Scientist: The target is glucosamine--fructose-6-phosphate aminotransferase from a Gammaproteobacteria bacterium: MPLIDLDLRCCADWIGRGFDAECLRDRLNGLPAGVLPLAGACTQGGLVDESARSIGMLRNWHEGGCGHVRIGVFFGEVVAGCNCNDDPVTGNVYACFDLRIDPHQARTGVTAVED

The starting nanobody, numbered sequentially along its chain, is: QVQLVESGGGLVQAGGSLRLSCAVSGRTSELLLLGWFRQAPGKEREFVAGIIWEYEFAYVADSAKGRFTISRDNAKNSVYLQMDSLKPEDTALYYCAAIGPRRSTISLGAGGMNYWGQGTQVTVSS

Co-folded model of the target and the binder:
């Protein structure tokens, strides 16, 4: 499972098996560009543009001693024009990821949600 | 199958407001996203705003961010686009559009949408 430089362990209630939603929101909204593996979700072979990125927390749960959060991400995909004088075009993409939070691992596991 | 019917278009002065409605009927349980596109004369359809149906997670394109709001009314099976601070460059034919069945990754270009309404004209005078 790919790991990203994001520590969400402080946002989990391991005894009550819940999450602090504000903690999750703050940590996710503060992610630098390039941390989430968005390139694999591009639909036209373009480059990821995170300048207008929006992250939504869709659901969360605890399972097998780990915390889990499903997120949805809107982001941009920059596609070069067909002619050398054409400006690049930024499209919009939406993709889902599952985050896995292991109390013994500072970095968060990330899996793209597949159909 | 899903059907989409837009309403609420019209003529408005710059700086004004308009609210578009999209009535949704049919099998809404299969929808992933419902949203709004617009097409100005001589231009391609472009994404304006969308809402993820199941989670009501909304997103507005940069050109409209801060000015447009998308919302859902589950009781009326409708989606609204509230357009504030309208500019002449917002003049376009506005389409309600949707994608389903559910997918984990989608392009929000016009080619990714399964369902379209007939469109409603918005004209912003200077």
């Amino acid at each position: 499972m790919p790991l990203i430089d994001l520590d969400l362990r402080c946002c989990a209630d391991w005894i009550g098996r819940g999450f602090d939603a504000e903690c999750l929101r703050d940590r996710l909204n503060g992610l630098p560009a390039g941390v989430l593996p968005l390139a694999g979700a591009c639909t036209q072979g373009g480059l990821v543009d995170e300048s207008a990125r929006s992250i939504g927390m869709l659901r969360n749960w605890h399972e097998g001693g780990c915390g889990h959060v499903r997120i949805g991400v809107f982001f941009g995909e920059v596609v070069a024009g067909c002619n050398c004088n054409d400006d690049p075009v930024t499209g919009n993409v939406y993709a889902c990821f599952d985050l896995r939070i292991d109390p013994h691992q500072a970095r968060t596991g990330v899996t793209a949600v597949e159909d | 199958q899903v059907q989409l019917v837009e309403s609420g278009g019209g003529l408005v002065q710059a700086g004004g407001s308009l609210r578009l409605s999209c009535a949704v009927s049919g099998r809404t349980s299969e929808l992933l996203l419902l949203g709004w596109f617009r097409q100005a004369p001589g231009k391609e359809r472009e994404f304006v705003a969308g809402i993820i149906w199941e989670y009501e997670f909304a997103y507005v394109a940069d050109s409209a961010k801060g000015r447009f709001t998308i919302s859902r009314d589950n009781a009326k099976n409708s989606v609204y686009l509230q357009m504030d601070s309208l500019k002449p460059e917002d003049t376009a034919l506005y389409y309600c559009a949707a994608i389903g069945p559910r997918r984990s990754t989608i392009s929000l270009g016009a080619g990714g949408m399964n369902y379209w309404g007939q469109g409603t004209q918005v004209t912003v005078s200077s």

Colleague: Every structure and binding outcome here is computed rather than measured.

Scientist: Binder Y59 contacts target S54, F74 and N92, binder S104 hydrogen-bonds to target C96, V113 and D115, and binder S107 touches target T43. Is Y59→K + S104→D + S107→G predicted to bind worse than the start?

Colleague: Yes, far worse, with no reliable placement on the target. Aspartate may be repelled by target E114 and D115, though any of these mutations could be responsible.

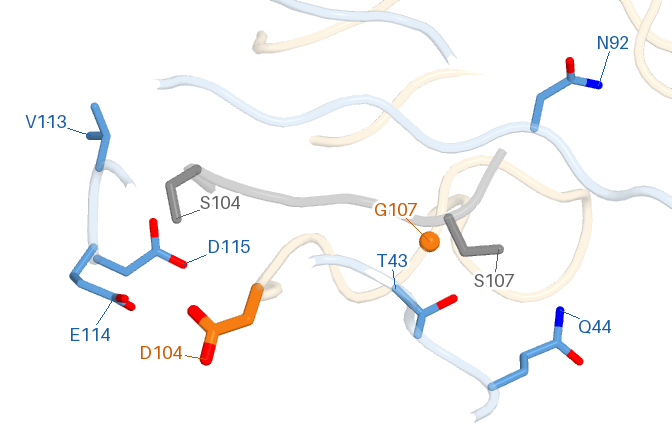
S104→D and S107→G overlaid on the earlier pose near target T43, E114 and D115, with old side chains gray, new ones orange and target residues blue. Only one of the repeated predictions is pictured each time, with dashes for its possible hydrogen bonds; some don't hold up in repeat predictions, and the text doesn't count them.

Scientist: Binder I52, F57 and I106 all touch target Y94, and binder R103 meets target D115. Does I52→T + F57→V + R103→N + I106→M gain predicted affinity?

Colleague: No, it loses a great deal, and the docking becomes uncertain. Shrinking residues 52 and 57 plausibly uncovers the target's aromatic patch at F74 and Y94.

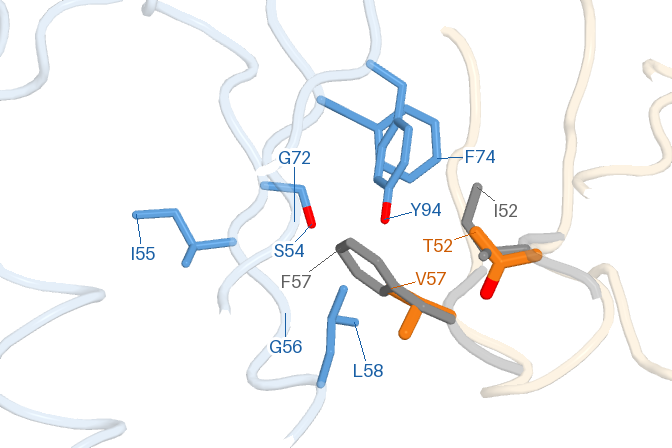
F57→V and I52→T overlaid on the earlier pose by target F74 and Y94.

Scientist: Binder F57 also covers target G56 and G72, while binder R103 and S104 adjoin target D115. Is F57→L + R103→M + S104→I neutral in the predictions?

Colleague: No, it's severely detrimental, leaving no trustworthy complex. Leucine may fit over those glycines less well than a flat ring, and isoleucine lacks serine's hydroxyl.

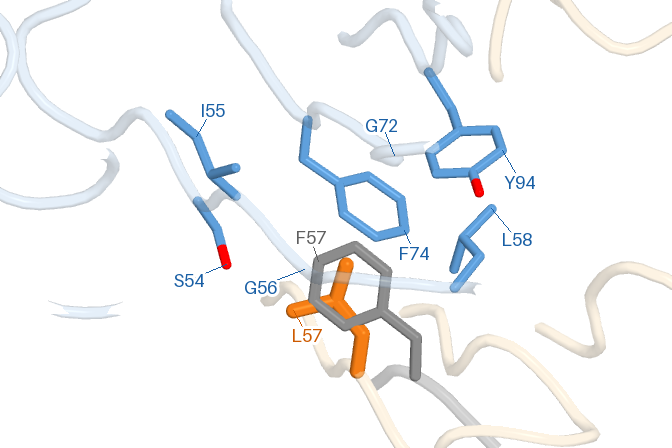
F57→L by target G56, G72, F74 and Y94.

Scientist: Binder F57, Y59 and L108 surround target F74, and binder I106 pairs with target Y94. Judge F57→H + Y59→F + I106→T + L108→A: does modelled binding drop?

Colleague: Yes, steeply, and no arrangement is convincing. Together these mutations probably strip too much hydrophobic surface from the interface.

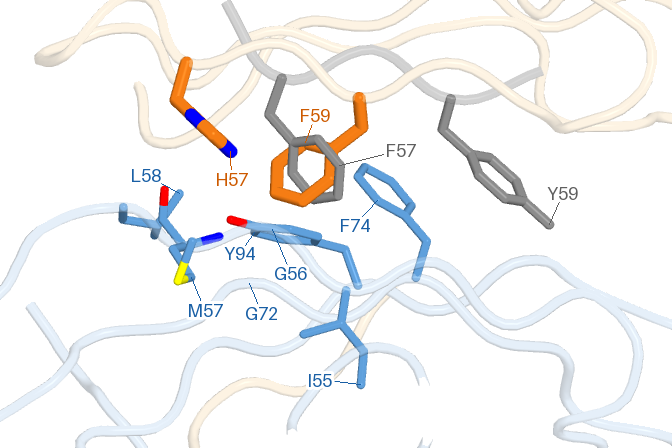
F57→H and Y59→F near target G56, F74 and Y94.

Scientist: Binder E56 has no steady contact, T105 touches target A41 and A95, I106 target Y94, and S107 target T43. How does E56→S + T105→I + I106→L + S107→R affect predicted recognition?

Colleague: It looks essentially the same, so the start remains the running best. Binder I105 touches target A41, L106 keeps the backbone hydrogen bond to target Y94, and R107 reaches target Q44 and forms a salt bridge with E77. Lost packing on target A95 and Y94 may offset that gain.

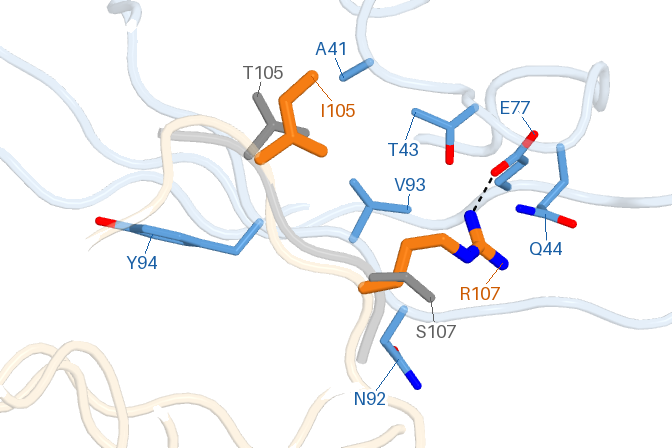
T105→I and S107→R near target A41, Q44 and E77.

Scientist: Binder S104 sits against target V113 to D115. Is S104→N alone expected to bind worse than the running best?

Colleague: No, they're comparable, and serine stays. Asparagine retains the bonds to target C96 and D115 and exchanges a bond to V113's backbone for one to E114's. A small, uncharged hydrogen-bonding residue seems sufficient.

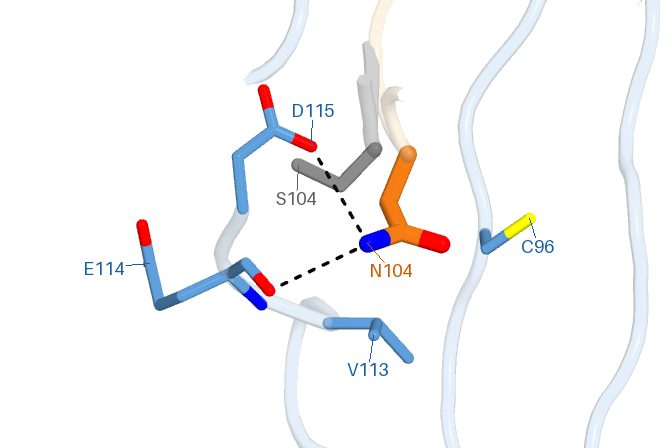
S104→N among target C96, V113, E114 and D115.

Scientist: Binder L33 and Y59 touch target F74, S104 bonds to target D115, and S107 meets target T43. Does L33→A + Y59→W + S104→V + S107→Y improve computed affinity?

Colleague: No, it falls sharply, with no dependable binding mode. Valine's side chain cannot hydrogen-bond, and the larger rings may crowd the interface.

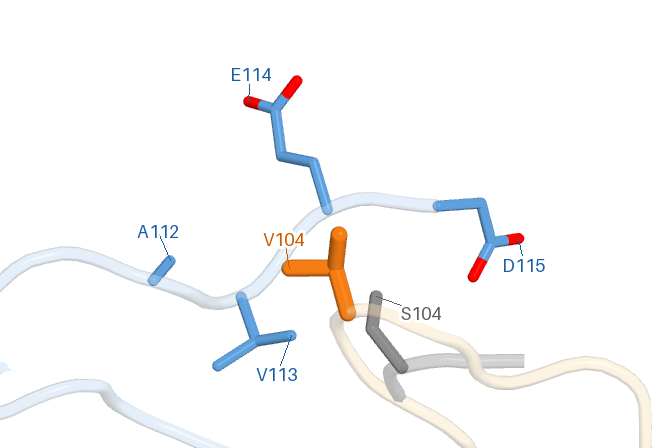
S104→V beside target V113, E114 and D115.

Scientist: Binder F57 and L108 contact target F74, S104 target D115, and I106 target Y94. Is F57→M + S104→N + I106→M + L108→R a neutral change?

Colleague: No, it's predicted to be very harmful, and the complex is unresolved. S104→N is tolerated alone, so suspicion falls on the others, perhaps the lost ring or the charge beside target F74.

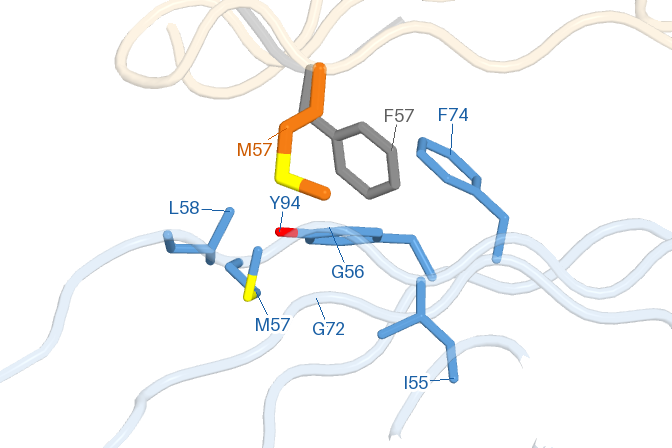
F57→M overlaid on the earlier pose by target G56, F74 and Y94.

Scientist: Binder Y55 leans on target L58, while binder F57 and L108 flank target F74. Judge Y55→F + F57→I + L108→N: does predicted binding drop?

Colleague: Yes, heavily, without a credible docking. Every F57 replacement so far has fared this way, suggesting the ring matters, though none comes alone.

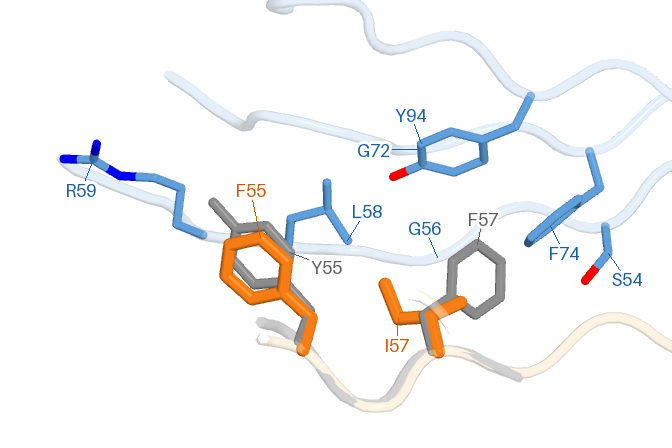
F57→I and Y55→F overlaid on the earlier pose near target L58, F74 and Y94.

Scientist: Binder Y55 touches target L58, Y59 bonds to target N92, and S107 meets target T43. Help me understand what Y55→W + Y59→I + S107→Y does to recognition.

Colleague: Predicted recognition suffers badly, and the nanobody's position is unclear. Added bulk or the lost N92 bond could contribute, but the contacts can't settle it.

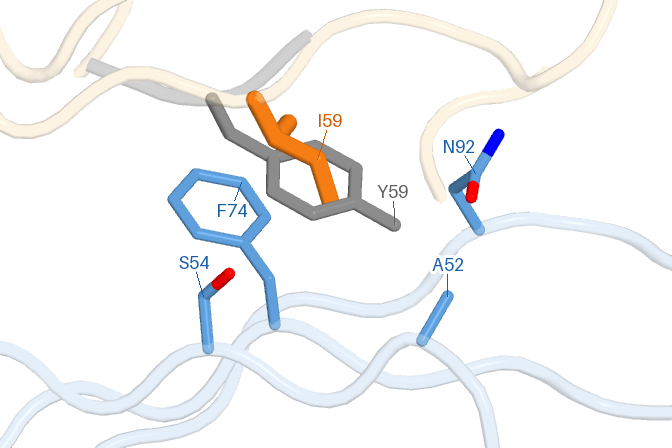
Y59→I near target S54, F74 and N92.

Scientist: Binder A58 has no steady contact, T105 touches target A41 and A95, and I106 pairs with target Y94. Is A58→P + T105→I + I106→L predicted to be worse than the running best?

Colleague: No, it's better, and becomes the running best. Binder P58 grazes target S54, I105 rests on target A41, and L106 keeps its backbone bond. The latter two mutations also appear in an earlier neutral variant, so proline may help by stiffening CDR2, but its effect isn't isolated.

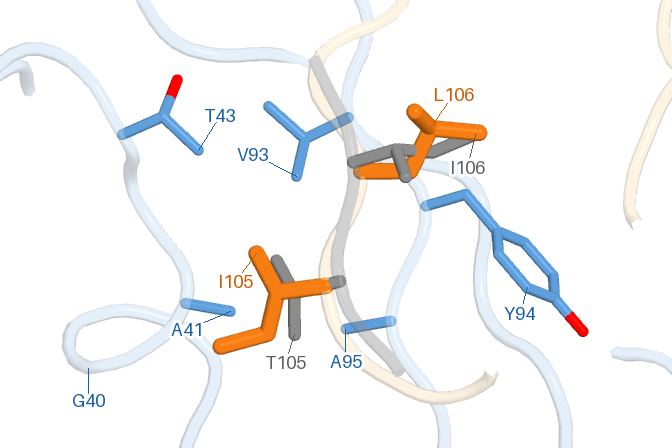
T105→I and I106→L near target A41, Y94 and A95.

Scientist: Binder P101, in CDR3, makes no lasting target contact. Is P101→G a gain-of-affinity substitution?

Colleague: Yes, predicted affinity improves, and it is carried forward. Glycine makes no steady contact either, so contacts don't explain this. A freer backbone may help the loop settle.

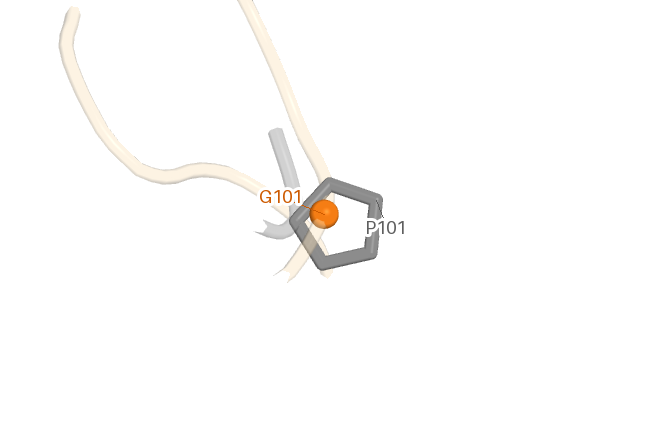
P101→G, with no target residue close enough to draw.

Scientist: Binder R102 only brushes target D115. Is R102→P neutral for binding?

Colleague: Yes, neutral in the predictions, and arginine stays. Proline brushes D115 too, so the positive charge apparently contributes little.

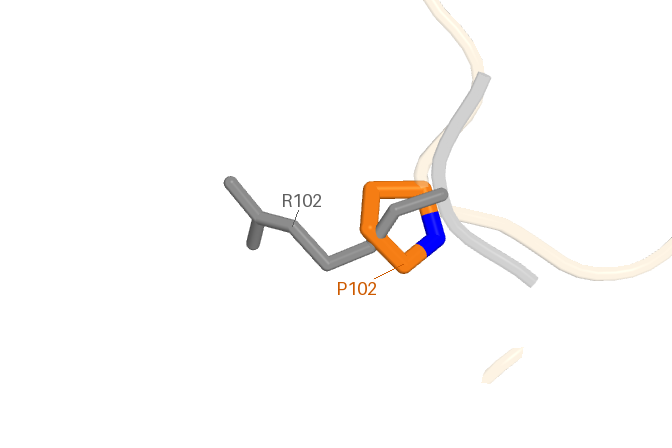
R102→P, with no target residue near enough to show.

Scientist: Binder Y55 touches target L58, Y59 target S54, F74 and N92, and S107 target T43. Judge Y55→Q + Y59→T + S107→T: does modelled binding drop?

Colleague: No, it holds steady, leaving the running best unchanged. Binder T59 keeps only target F74, but Q55 hydrogen-bonds to target L58's backbone, T107 bonds to target T43, and L106 packs against target Y94. These gains may compensate, and neither tyrosine appears indispensable.

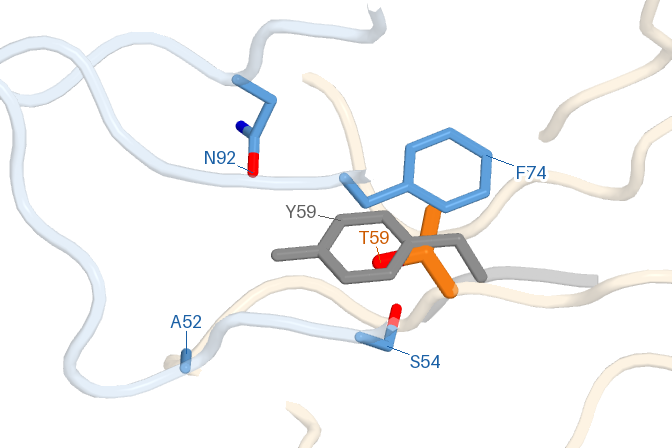
Y59→T near target S54, F74 and N92.

Scientist: Binder I52 and L108 contact target F74, Y55 target L58, and S107 target T43. How does I52→V + Y55→F + S107→H + L108→N affect recognition?

Colleague: It's predicted to suffer greatly, with no well-defined complex. Binder F57 is intact, so keeping it isn't enough. Polar asparagine may be a poor substitute for leucine against target F74, though other mutations accompany it.

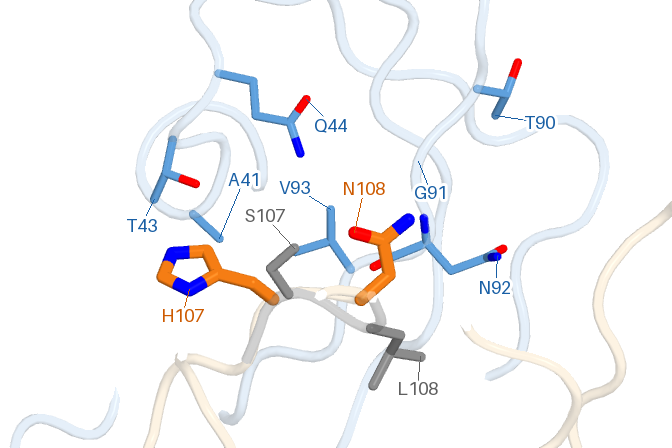
L108→N and S107→H near target T43, Q44 and N92.

Scientist: Binder L32, G100 and A110 lack steady contacts, and S107 touches target T43. Is L32→N + G100→V + S107→R + A110→P expected to bind worse than the running best?

Colleague: No, it's better, and becomes the new running best. Of these residues, only R107 engages the target, hydrogen-bonding to Q44 and forming a salt bridge with E77. Binder S104 gains packing on target E114 and L106 on Y94, while binder L33, F57 and Y59 lose packing on target F74, S54 and N92 respectively. The charge pair may help, but R107 also appears in a neutral variant, so loop reshaping may matter too.

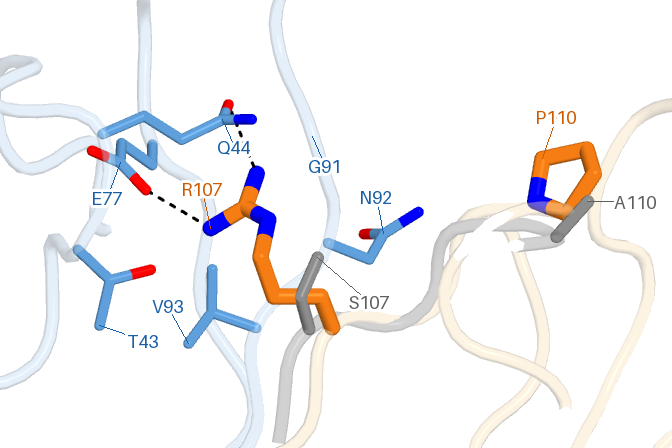
S107→R and A110→P near target T43, Q44 and E77.

Scientist: Binder I52 touches target F74 and Y94, Y55 target L58, and I105 target A41 and T43. Does I52→V + Y55→G + I105→V raise predicted affinity?

Colleague: No, it reduces it, and isn't kept. Binder V52 retains its partners, but G55 loses target L58 and V105 loses target T43. Binder E54 picks up target L58 and a salt bridge to R59, and binder L33 regains target F74, apparently too little to make up for the smaller side chains.

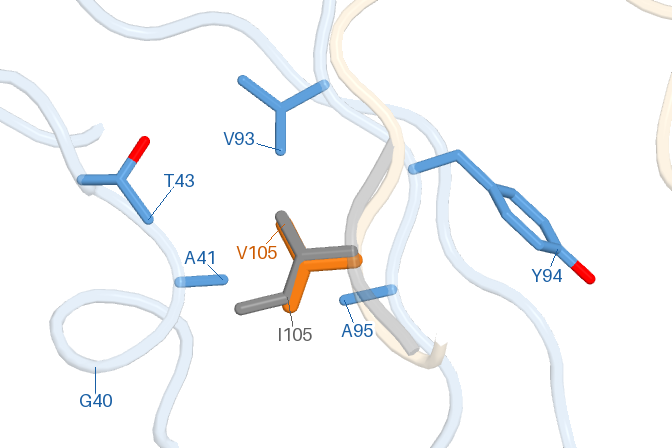
I105→V near target A41, T43 and A95.

Scientist: Which design is best overall?

Colleague: The one carrying L32→N + A58→P + G100→V + P101→G + T105→I + I106→L + S107→R + A110→P. It has a confident modelled interface and is predicted to bind far better than the start: QVQLVESGGGLVQAGGSLRLSCAVSGRTSELNLLGWFRQAPGKEREFVAGIIWEYEFPYVADSAKGRFTISRDNAKNSVYLQMDSLKPEDTALYYCAAIVGRRSILRLGPGGMNYWGQGTQVTVSS

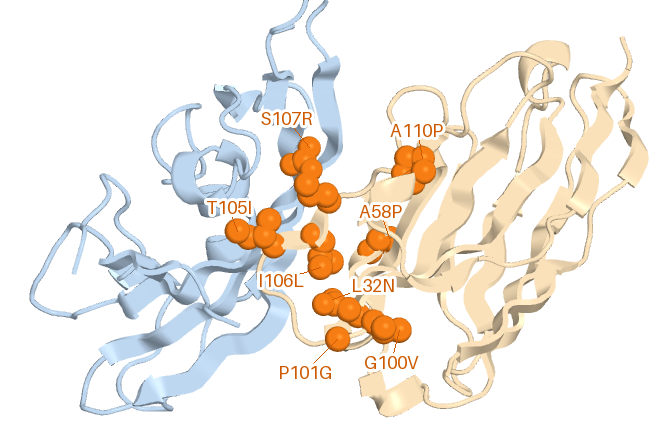
The final complex, with the target pale blue, the binder pale orange and side chains that differ from the start as orange spheres.

Scientist: What does this target want from a binder?

Colleague: The predictions favor hydrophobic cover over target F74 and Y94 from binder I52, F57 and L108, and backbone pairing of binder 106 and 108 with target Y94 and N92. Position 104 suits serine or asparagine beside target D115, 105 accepts isoleucine against target A41, and 107 accepts arginine reaching target Q44 and E77. Positions 55 and 59 can take glutamine and threonine. Loop residues with little contact, notably G101 and possibly P58, also matter.

They argue against replacing F57 or L108, shrinking I52, acidic or hydrophobic residues at 104, and rings at 107, although those warnings all come from combined mutations.